Nanobody against a Neisseria type VI secretion protein: what each mutation did at the interface

The target is a type VI secretion protein from Neisseria, possibly only one domain of it. The site discussed here is a chemical mixture: two helical stretches and the loop between them present aromatic and greasy side chains, two lysines, an aspartate, a few small polar groups and several glycines where the backbone lies open. A binder has to bury the greasy parts without stranding the charges or leaving the polar backbone unpaired. Every structure and every binding outcome below was computed, and nothing was measured in a lab. The binder is a nanobody, and both chains are numbered straight through from the first residue shown.

Target sequence: MEINRLKNKFYLSVFIILLSNSISSYAKSNEIIKNRQLLKNYGIAHCIAKFGEGEWLKKDLGNAKSLYFQAGSYHGDALKHIDRYFGKEMANSKEADSENNPLIFHKCLTIYNSPKYQKFINGLVK

Starting nanobody: QVQLVESGGGLVQPGRSLRLSCAASGYSDILFFMAWYRQAPGKQRELVASIMLSGSANYADSVKGRFTISRDNGKNTVYLQMNSLKPEDTAVYYCNVNGSDYWGQGTQVTVSS

The predicted pose of the binder on its target:
Amino acid sequence: MEINRLKNKFYLSVFIILLSNSISSYAKSNEIIKNRQLLKNYGIAHCIAKFGEGEWLKKDLGNAKSLYFQAGSYHGDALKHIDRYFGKEMANSKEADSENNPLIFHKCLTIYNSPKYQKFINGLVK
Amino acid sequence: QVQLVESGGGLVQPGRSLRLSCAASGYSDILFFMAWYRQAPGKQRELVASIMLSGSANYADSVKGRFTISRDNGKNTVYLQMNSLKPEDTAVYYCNVNGSDYWGQGTQVTVSS
Repeated sequence: MEINRLKNKFYLSVFIILLSNSISSYAKSNEIIKNRQLLKNYGIAHCIAKFGEGEWLKKDLGNAKSLYFQAGSYHGDALKHIDRYFGKEMANSKEADSENNPLIFHKCLTIYNSPKYQKFINGLVK
Repeated sequence: QVQLVESGGGLVQPGRSLRLSCAASGYSDILFFMAWYRQAPGKQRELVASIMLSGSANYADSVKGRFTISRDNGKNTVYLQMNSLKPEDTAVYYCNVNGSDYWGQGTQVTVSS
């Protein structure tokens, strides 16, 4: 009876430790998903602001970039990598409308929705 | 050419005040985020305060209530009002813009009796 009580306390302690580790891993995974989404959204706001025109639009997108940057915890030179990524992808994009306007919003959104971009984001936020 | 010029540091006694300024130039993007960091000898650079384009500010716990960050969007300049200075505030202070990896020379703040 006393030995069984000690075994039960041991199993409960091990269960609490394992449960605690699982909760910590789940919370970390959710933070990674959140930070990836924020950085991803920063990227499209940056793309449209950099390649588009309009003082009002650039200000509005600058405010959006502030919100996404402040809400997240992505460190280092991630924003520089985002700038280089869209710079390269936009230079390779050749679509235009029938009046030869560059379709900046469409191009930025196409990159944003691409699996390649999502893979790139996942590499920046781990 | 990107340029960050920090100023306003000095040697002051504990309990005194300093006001730091940082003028940013040569940026092609809107300055959506401005911040002050500091680095003491042998320590990593740490965030002190940050301010969004909207004027919303955030502070490290060690400086809350003593330091105030502000910005003048017309001059692309960020300020740090430092009141009730302590010896622990001794560091080189750097501004940062848009979370970039570019850093100026900084401005030395020394708080000593």

On the target, Tyr42, Lys65, Ser66, Phe69 and Gln70 lie in helices, Gly72 to His75 form the loop, and Gly76, Asp77, Leu79 and Lys80 begin the next helix. The starting nanobody was the first reference. The model could not settle on how it docks, so no contacts can be assigned to its residues with any trust.

The first variant was Met52Phe + Ser100Thr, one mutation in CDR2 and one in CDR3. Neither old residue had a dependable contact. The pair was predicted to be harmful, and the reference stayed as it was. The variant had no trustworthy docked structure either, so the contacts offer no explanation.

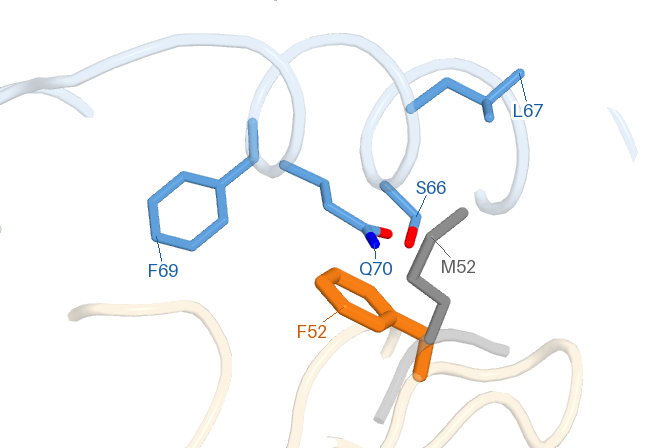
Close-up of Met52Phe, with the old side chain in gray, the new one in orange and target residues Ser66, Leu67, Phe69 and Gln70 in blue. The close-ups each come from a single predicted structure, whose polar contacts are dashed; the description keeps to bonds found in a majority of the models.

Next came Asp101Ser in CDR3, which swaps a negative side chain for a small neutral one. Asp101 had no reliable contact in the reference. The mutation was predicted to be harmless, with binding about the same, and it was not carried forward. Without a settled pose on either side, there was no sign of whether the lost charge mattered.

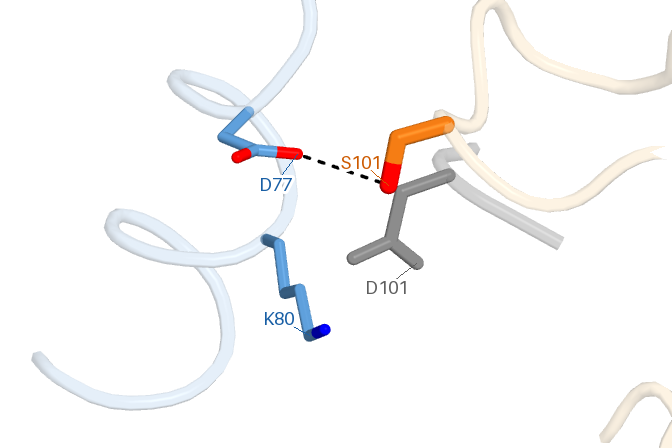
Close-up of Asp101Ser, with target residues Asp77 and Lys80.

Ser28Thr + Phe33Met + Met52Phe followed, again on the starting nanobody. The first two positions are in CDR1 and the third in CDR2, and none had a contact that could be trusted. This variant was less likely to bind, by the model, and the reference did not change. The docking remained unresolved, so the loss cannot be assigned to any one of the three.

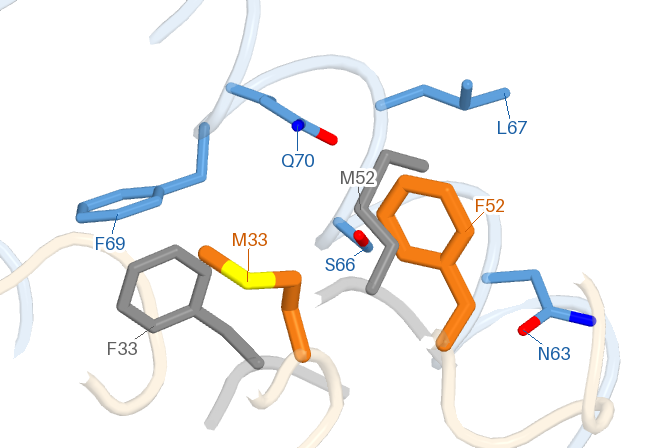
Close-up of Met52Phe and Phe33Met, with target residues Asn63, Ser66, Leu67, Phe69 and Gln70.

Gly99Arg + Ser100Thr put a long, positively charged side chain and a slightly larger hydroxyl residue side by side in CDR3. Gly99 and Ser100 had no assignable contacts. The variant was predicted to bind more tightly and became the new reference, carrying both mutations. A usable pose now appeared. The Arg99 side chain hydrogen-bonded to the backbone of the target's Phe69, Gly72 and Tyr74 and packed on Phe69 and Ser73, while its own backbone paired with that of Gly76. Thr100 packed against Gly76 and Asp77. Arginine probably helped because it is long and can form several hydrogen bonds at once, though Thr100 arrived with it and may share the credit.

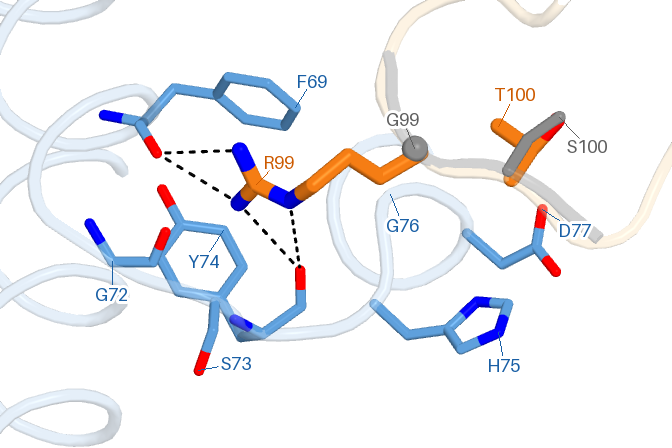
Close-up of Gly99Arg and Ser100Thr, with the old binder laid onto the new pose and target residues Phe69, Gly72, Ser73, Tyr74, His75, Gly76 and Asp77.

Phe32Leu + Arg99Phe then altered two residues with many contacts. Phe32, in CDR1, packed against the target's Tyr42, Lys65, Ser66, Phe69 and Leu79, and Arg99 held the loop backbone as just described. The variant was predicted to bind far more weakly and was dropped. No dependable pose remained. One likely factor is that phenylalanine's side chain cannot hydrogen-bond to the loop backbone as arginine's did, but the pair does not show how much Phe32Leu added.

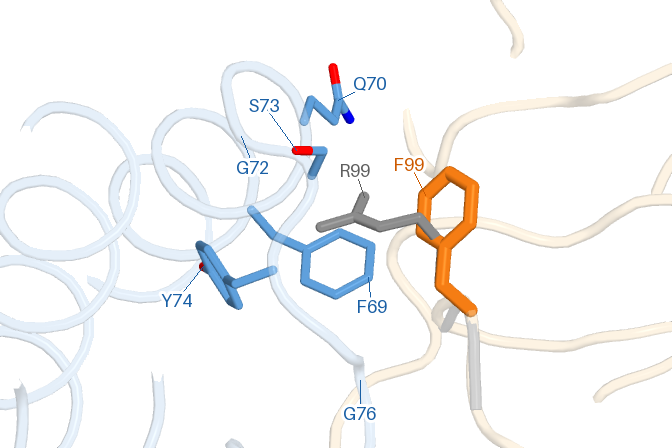
Close-up of Arg99Phe, with the variant laid onto the earlier pose and target residues Phe69, Gln70, Gly72, Ser73, Tyr74 and Gly76.

Phe33Met + Met52Phe was tried on the reference carrying Arg99 and Thr100. Phe33 packed on the target's Phe69, and Met52 packed on Gln70. The pair was predicted to be helpful, and both mutations were kept. Met33 still packed on Phe69 and Phe52 still packed on Gln70, while a hydrogen bond from the binder's Asp29 to Tyr42 disappeared. The listed contacts therefore do not account for the gain. The same two mutations had been part of a losing variant on the starting nanobody, so their value may depend on the rest of the binder.

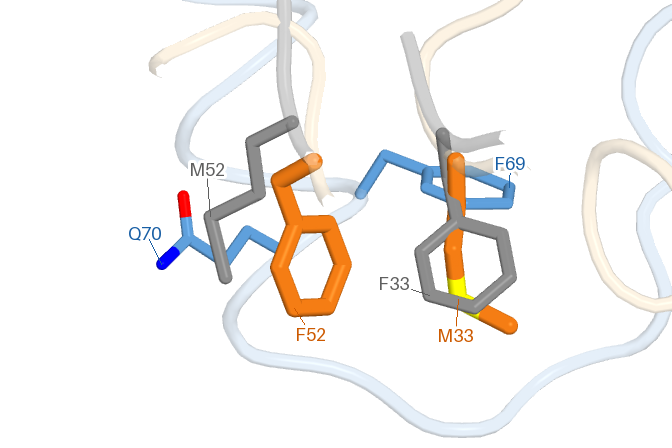
Close-up of Met52Phe and Phe33Met, with target residues Phe69 and Gln70.

Asp29Arg + Ser54Asp reversed a charge in CDR1 and added one in CDR2. Asp29 made only marginal contact with the target's Tyr42, Leu79 and Lys80, and Ser54 just grazed Gln70. This variant was far less likely to bind, by the model, and the reference was retained. The pose was lost. A plausible contributor is repulsion between a new arginine and the positive Lys80, although Ser54Asp was changed at the same time and cannot be ruled out.

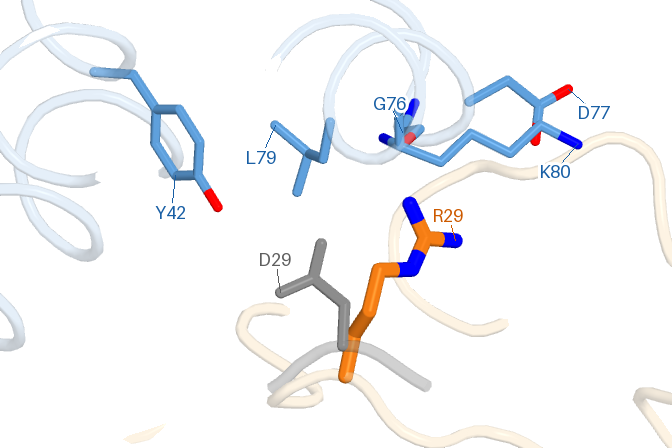
Close-up of Asp29Arg, with the variant laid onto the earlier pose and target residues Tyr42, Gly76, Asp77, Leu79 and Lys80.

Phe52Thr + Arg99Tyr touched both CDR2 and CDR3. Phe52 packed on the target's Gln70. Arg99 kept its side-chain bonds to the backbone of Phe69, Gly72 and Tyr74 and its packing on Phe69 and Ser73, and its backbone bonded to His75 and Gly76. The prediction was a much weaker binder, and neither mutation was kept. No clear docking survived. Tyrosine is polar at its tip but uncharged, and probably could not replace arginine's set of bonds; the smaller Thr52 may have cost something too.

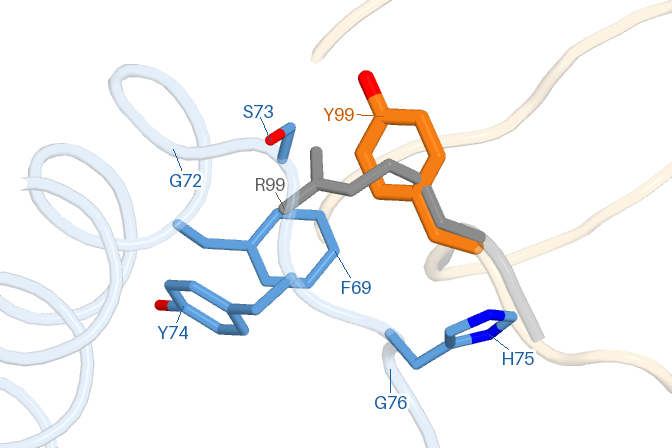
Close-up of Arg99Tyr, with the variant laid onto the earlier pose and target residues Phe69, Gly72, Ser73, Tyr74, His75 and Gly76.

Asp101Ser returned, this time alone on the reference with Arg99, Thr100, Met33 and Phe52. Asp101 sat close to the target's Asp77, two negative charges near each other. The mutation was predicted to be helpful and was carried forward. Ser101 hydrogen-bonded to Asp77 through both its backbone and its side chain. Removing a like-charge clash and gaining a small polar partner is the likely reason, and since nothing else changed, the predicted gain belongs to this mutation.

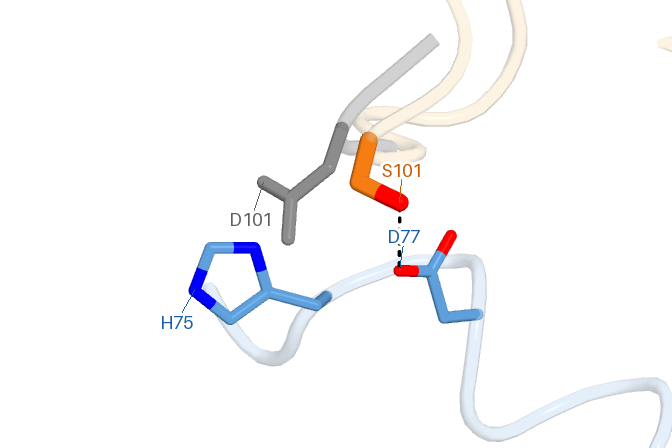
Close-up of Asp101Ser, with target residues His75 and Asp77.

Phe32Ile + Arg99Gly was next. Phe32 still packed on the target's Tyr42, Lys65, Ser66, Phe69 and Leu79, and Arg99 still gripped the loop backbone. The double mutation was predicted to be severely harmful, so the reference held. The model no longer gave a trustworthy pose. Glycine has no side chain to supply arginine's bonds, which probably explains part of the drop; isoleucine, which is greasy but not aromatic, may explain some of the rest.

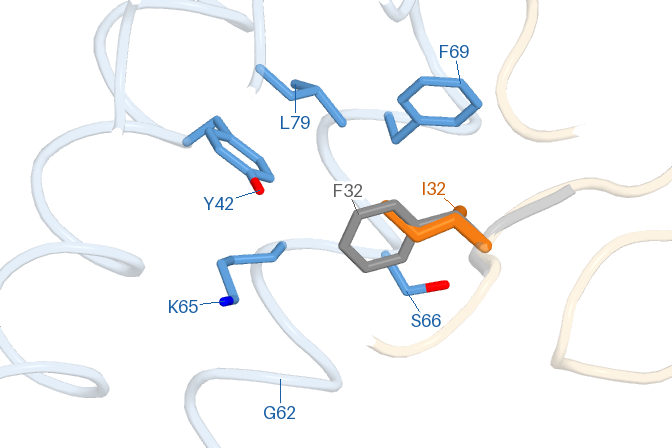
Close-up of Phe32Ile, with the variant laid onto the earlier pose and target residues Tyr42, Gly62, Lys65, Ser66, Phe69 and Leu79.

Arg99Tyr + Ser101Gly changed two CDR3 residues. Arg99 bonded to the backbone of the target's Phe69, Gly72, Tyr74 and Gly76, and Ser101 bonded to Asp77. By the model, this variant was far less likely to bind, and it was set aside. The docked arrangement was gone. Both changes removed side-chain hydrogen-bonding ability that the reference was using, so either or both could be responsible.

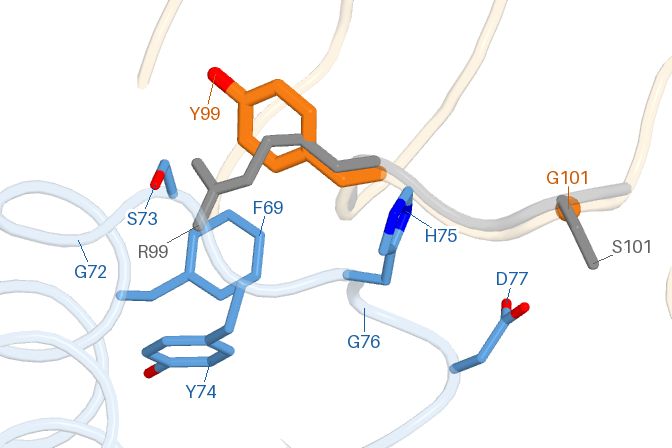
Close-up of Arg99Tyr and Ser101Gly, with the variant laid onto the earlier pose and target residues Phe69, Gly72, Ser73, Tyr74, His75, Gly76 and Asp77.

Phe32Pro + Ser101Ala left Arg99 in place. Phe32 packed on the target's Tyr42, Lys65, Ser66, Phe69 and Leu79, and Ser101 made its backbone and side-chain bonds to Asp77. The pair was predicted to weaken binding greatly, and the reference was unchanged. With no dependable pose, the new contacts are unknown. Proline is smaller than phenylalanine and not aromatic, and alanine lacks serine's hydroxyl; each is a reasonable suspect, and the variant does not separate them.

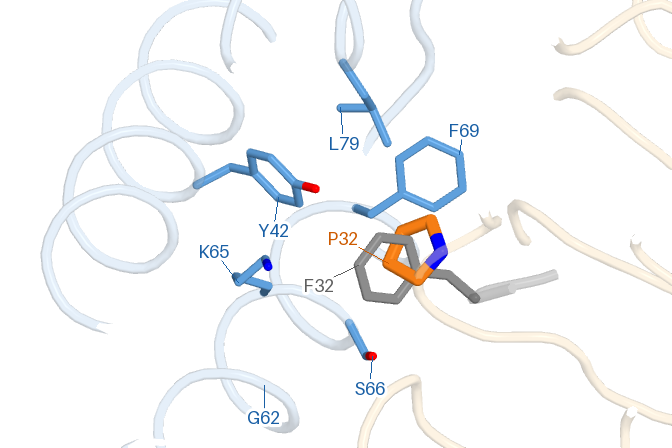
Close-up of Phe32Pro, with target residues Tyr42, Gly62, Lys65, Ser66, Phe69 and Leu79.

Arg99Ser was tested alone. The arginine side chain was bonded to the backbone of the target's Phe69, Gly72 and Tyr74 and packed on Phe69 and Ser73. This single mutation was predicted to be very harmful and was rejected. The pose did not survive. Here the loss can be laid at position 99: serine is polar but short and uncharged, and probably could not reach or satisfy the same partners.

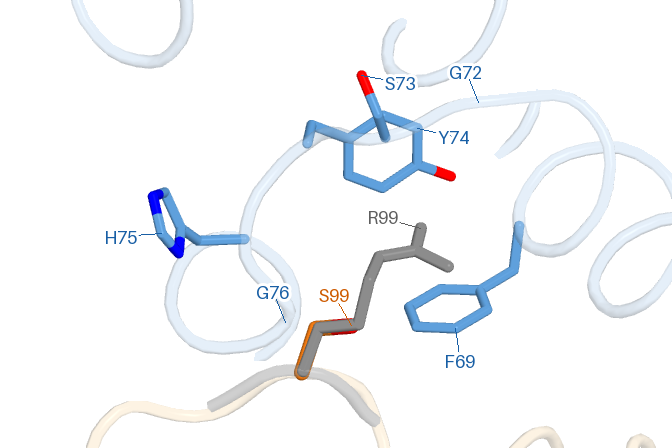
Close-up of Arg99Ser, with the variant laid onto the earlier pose and target residues Phe69, Gly72, Ser73, Tyr74, His75 and Gly76.

Phe32Trp + Ser101Val kept an aromatic ring in CDR1 and put a greasy side chain in CDR3. Phe32 had its five-residue packing surface, from Tyr42 to Leu79 of the target, and Ser101 had its bonds to Asp77. The variant was predicted to bind far more weakly and was not adopted. No reliable docking was found. Tryptophan may be too bulky for the space phenylalanine filled, and valine cannot offer a side-chain hydrogen bond to Asp77, but which one did the damage is open.

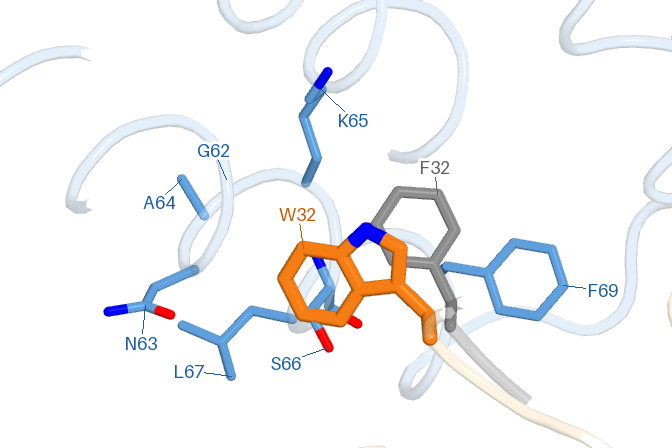
Close-up of Phe32Trp, with the variant laid onto the earlier pose and target residues Gly62, Asn63, Ala64, Lys65, Ser66, Leu67 and Phe69.

Arg99Phe + Thr100Ile made the middle of CDR3 greasier. Arg99 held the loop backbone, and Thr100 packed on the target's Gly76. The model rated this variant much less likely to bind, and the reference stood. Its contacts could not be resolved. The lost hydrogen bonding at position 99 is the likelier cause, given what Arg99Ser did alone; the effect of Thr100Ile is hidden behind it.

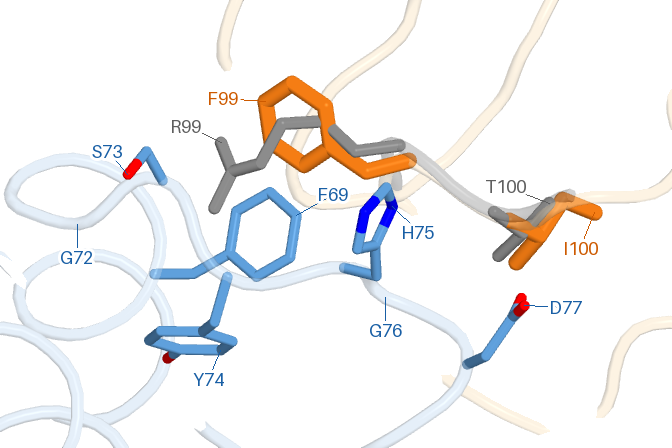
Close-up of Arg99Phe and Thr100Ile, with the variant laid onto the earlier pose and target residues Phe69, Gly72, Ser73, Tyr74, His75, Gly76 and Asp77.

Arg99Asn was another single mutation, replacing the same backbone-bonding arginine with a shorter, neutral amide. It was predicted to be strongly harmful, and Arg99 stayed. The docked pose was lost. Asparagine can form hydrogen bonds, so polarity alone was evidently not enough in the model; arginine's length and charge probably matter as well.

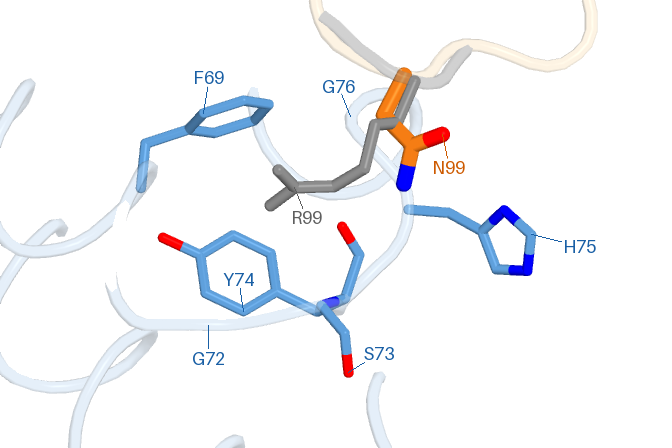
Close-up of Arg99Asn, with the variant laid onto the earlier pose and target residues Phe69, Gly72, Ser73, Tyr74, His75 and Gly76.

Phe52Met + Thr100Ser made two modest swaps. Phe52 packed on the target's Phe69 and Gln70, and Thr100 packed on Gly76. The pair was predicted to be harmful, though less drastically than the Arg99 changes, and was not kept. The pose held. Met52 touched Gln70 but no longer Phe69, and Ser100 made only slight contact with Gly76 and Asp77; a hydrogen bond from Asp29 to Tyr42 came back without rescuing the prediction. Reduced packing at both positions is the likely reason.

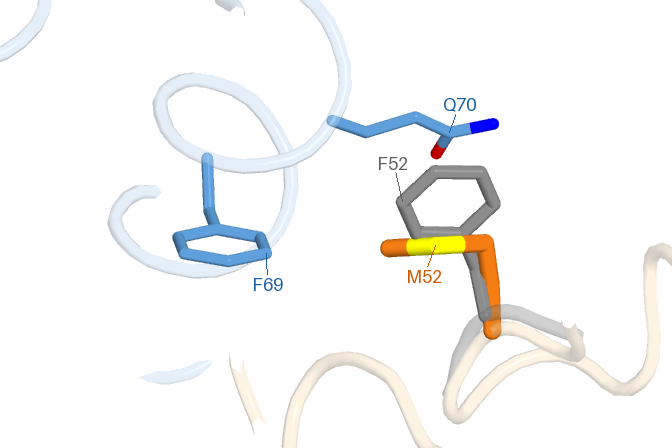
Close-up of Phe52Met, with target residues Phe69 and Gln70.

Ser54Phe + Arg99Lys combined a large aromatic in CDR2 with a charge-preserving swap in CDR3. Ser54 only brushed the target's Gln70, and Arg99 had its full set of loop contacts. The variant was predicted to bind far more weakly, and the reference survived. Lys99 still packed on Phe69 and bonded to the backbone of Gly72, and its own backbone bonded to His75 and Gly76, but the side-chain bonds to Phe69 and Tyr74 and the packing on Ser73 were gone. Phe54 packed on Asn63 instead of meeting Gln70. Lysine can probably make fewer simultaneous hydrogen bonds than arginine, though Phe54 may share the blame.

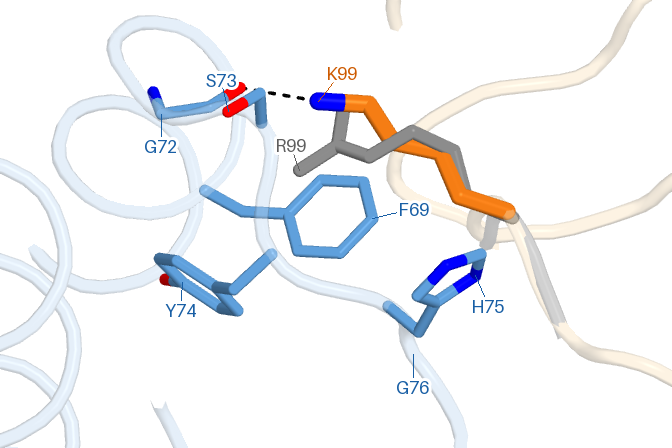
Close-up of Arg99Lys, with target residues Phe69, Gly72, Ser73, Tyr74, His75 and Gly76.

Asp29Glu + Ser56Leu + Ala57Thr changed CDR1 once and CDR2 twice. Asp29 made slight contact with the target's Leu79, Ser56 barely reached Gln70, and Ala57 had no steady contact. The triple mutation was predicted to be helpful, and all three were adopted. Glu29 now packed on Leu79 and Lys80, Leu56 packed on Gln70, and the backbone of Arg99 gained a bond to His75. Thr57 still had no steady contact. The longer side chains at 29 and 56 probably added useful surface, and a negative charge suits the neighborhood of Lys80, but the three were never separated.

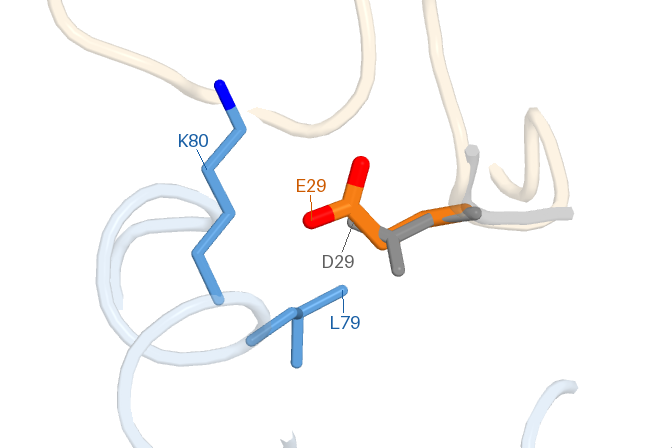
Close-up of Asp29Glu, with target residues Leu79 and Lys80.

That variant was the best design overall, predicted to be far better than the starting nanobody, with moderate confidence in its modelled interface. It carries Asp29Glu + Phe33Met + Met52Phe + Ser56Leu + Ala57Thr + Gly99Arg + Ser100Thr + Asp101Ser.

Final nanobody: QVQLVESGGGLVQPGRSLRLSCAASGYSEILFMMAWYRQAPGKQRELVASIFLSGLTNYADSVKGRFTISRDNGKNTVYLQMNSLKPEDTAVYYCNVNRTSYWGQGTQVTVSS

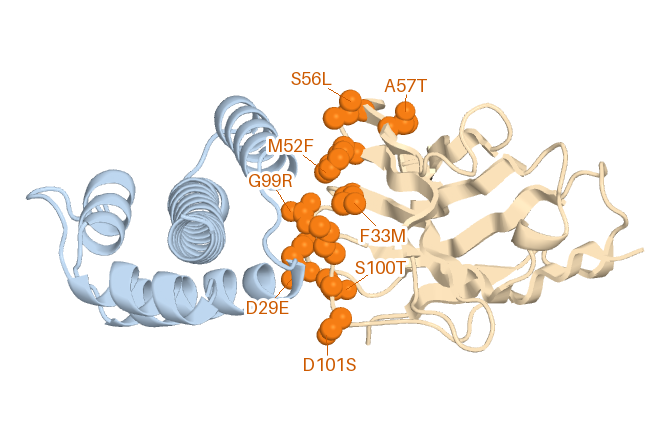
The whole final complex, with the target in pale blue, the binder in pale orange and the side chains that differ from the start shown as orange spheres.

What the predictions favor for this target starts with arginine at binder position 99. It reaches the open backbone at Phe69, Gly72 and Tyr74, and Ser and Asn each failed there on their own. Gly, Phe, Tyr and Lys also fared badly, always alongside another mutation. A long side chain with a positive charge and several hydrogen bonds to give seems to be what this loop needs; short, neutral or purely greasy replacements are best avoided.

Position 101, facing Asp77, favors a small polar residue. Serine beat aspartate once the pose was settled, so a negative charge is a poor choice there. Gly, Ala and Val appeared only in losing pairs, which hints that the hydroxyl matters without proving it. At position 100, threonine's packing on Gly76 looks useful, but no variant isolated it.

The greasy side of the interface rests on Phe32, which packs across Tyr42, Lys65, Ser66, Phe69 and Leu79. Leu, Ile, Pro and Trp all coincided with large predicted losses, each with a second mutation present, so keeping phenylalanine is the cautious choice. Met33 and Phe52 cover Phe69 and Gln70 and were favored together, though only after Arg99 and Thr100 were in place.

At the edges, position 29 favors a negative side chain long enough to lie against Leu79 and Lys80, and arginine there is a risk. Leucine at 56 adds packing on Gln70. Position 54 is best left as serine, which bonds to Gln70 in the final model; Asp and Phe there both came with large losses, never tested alone.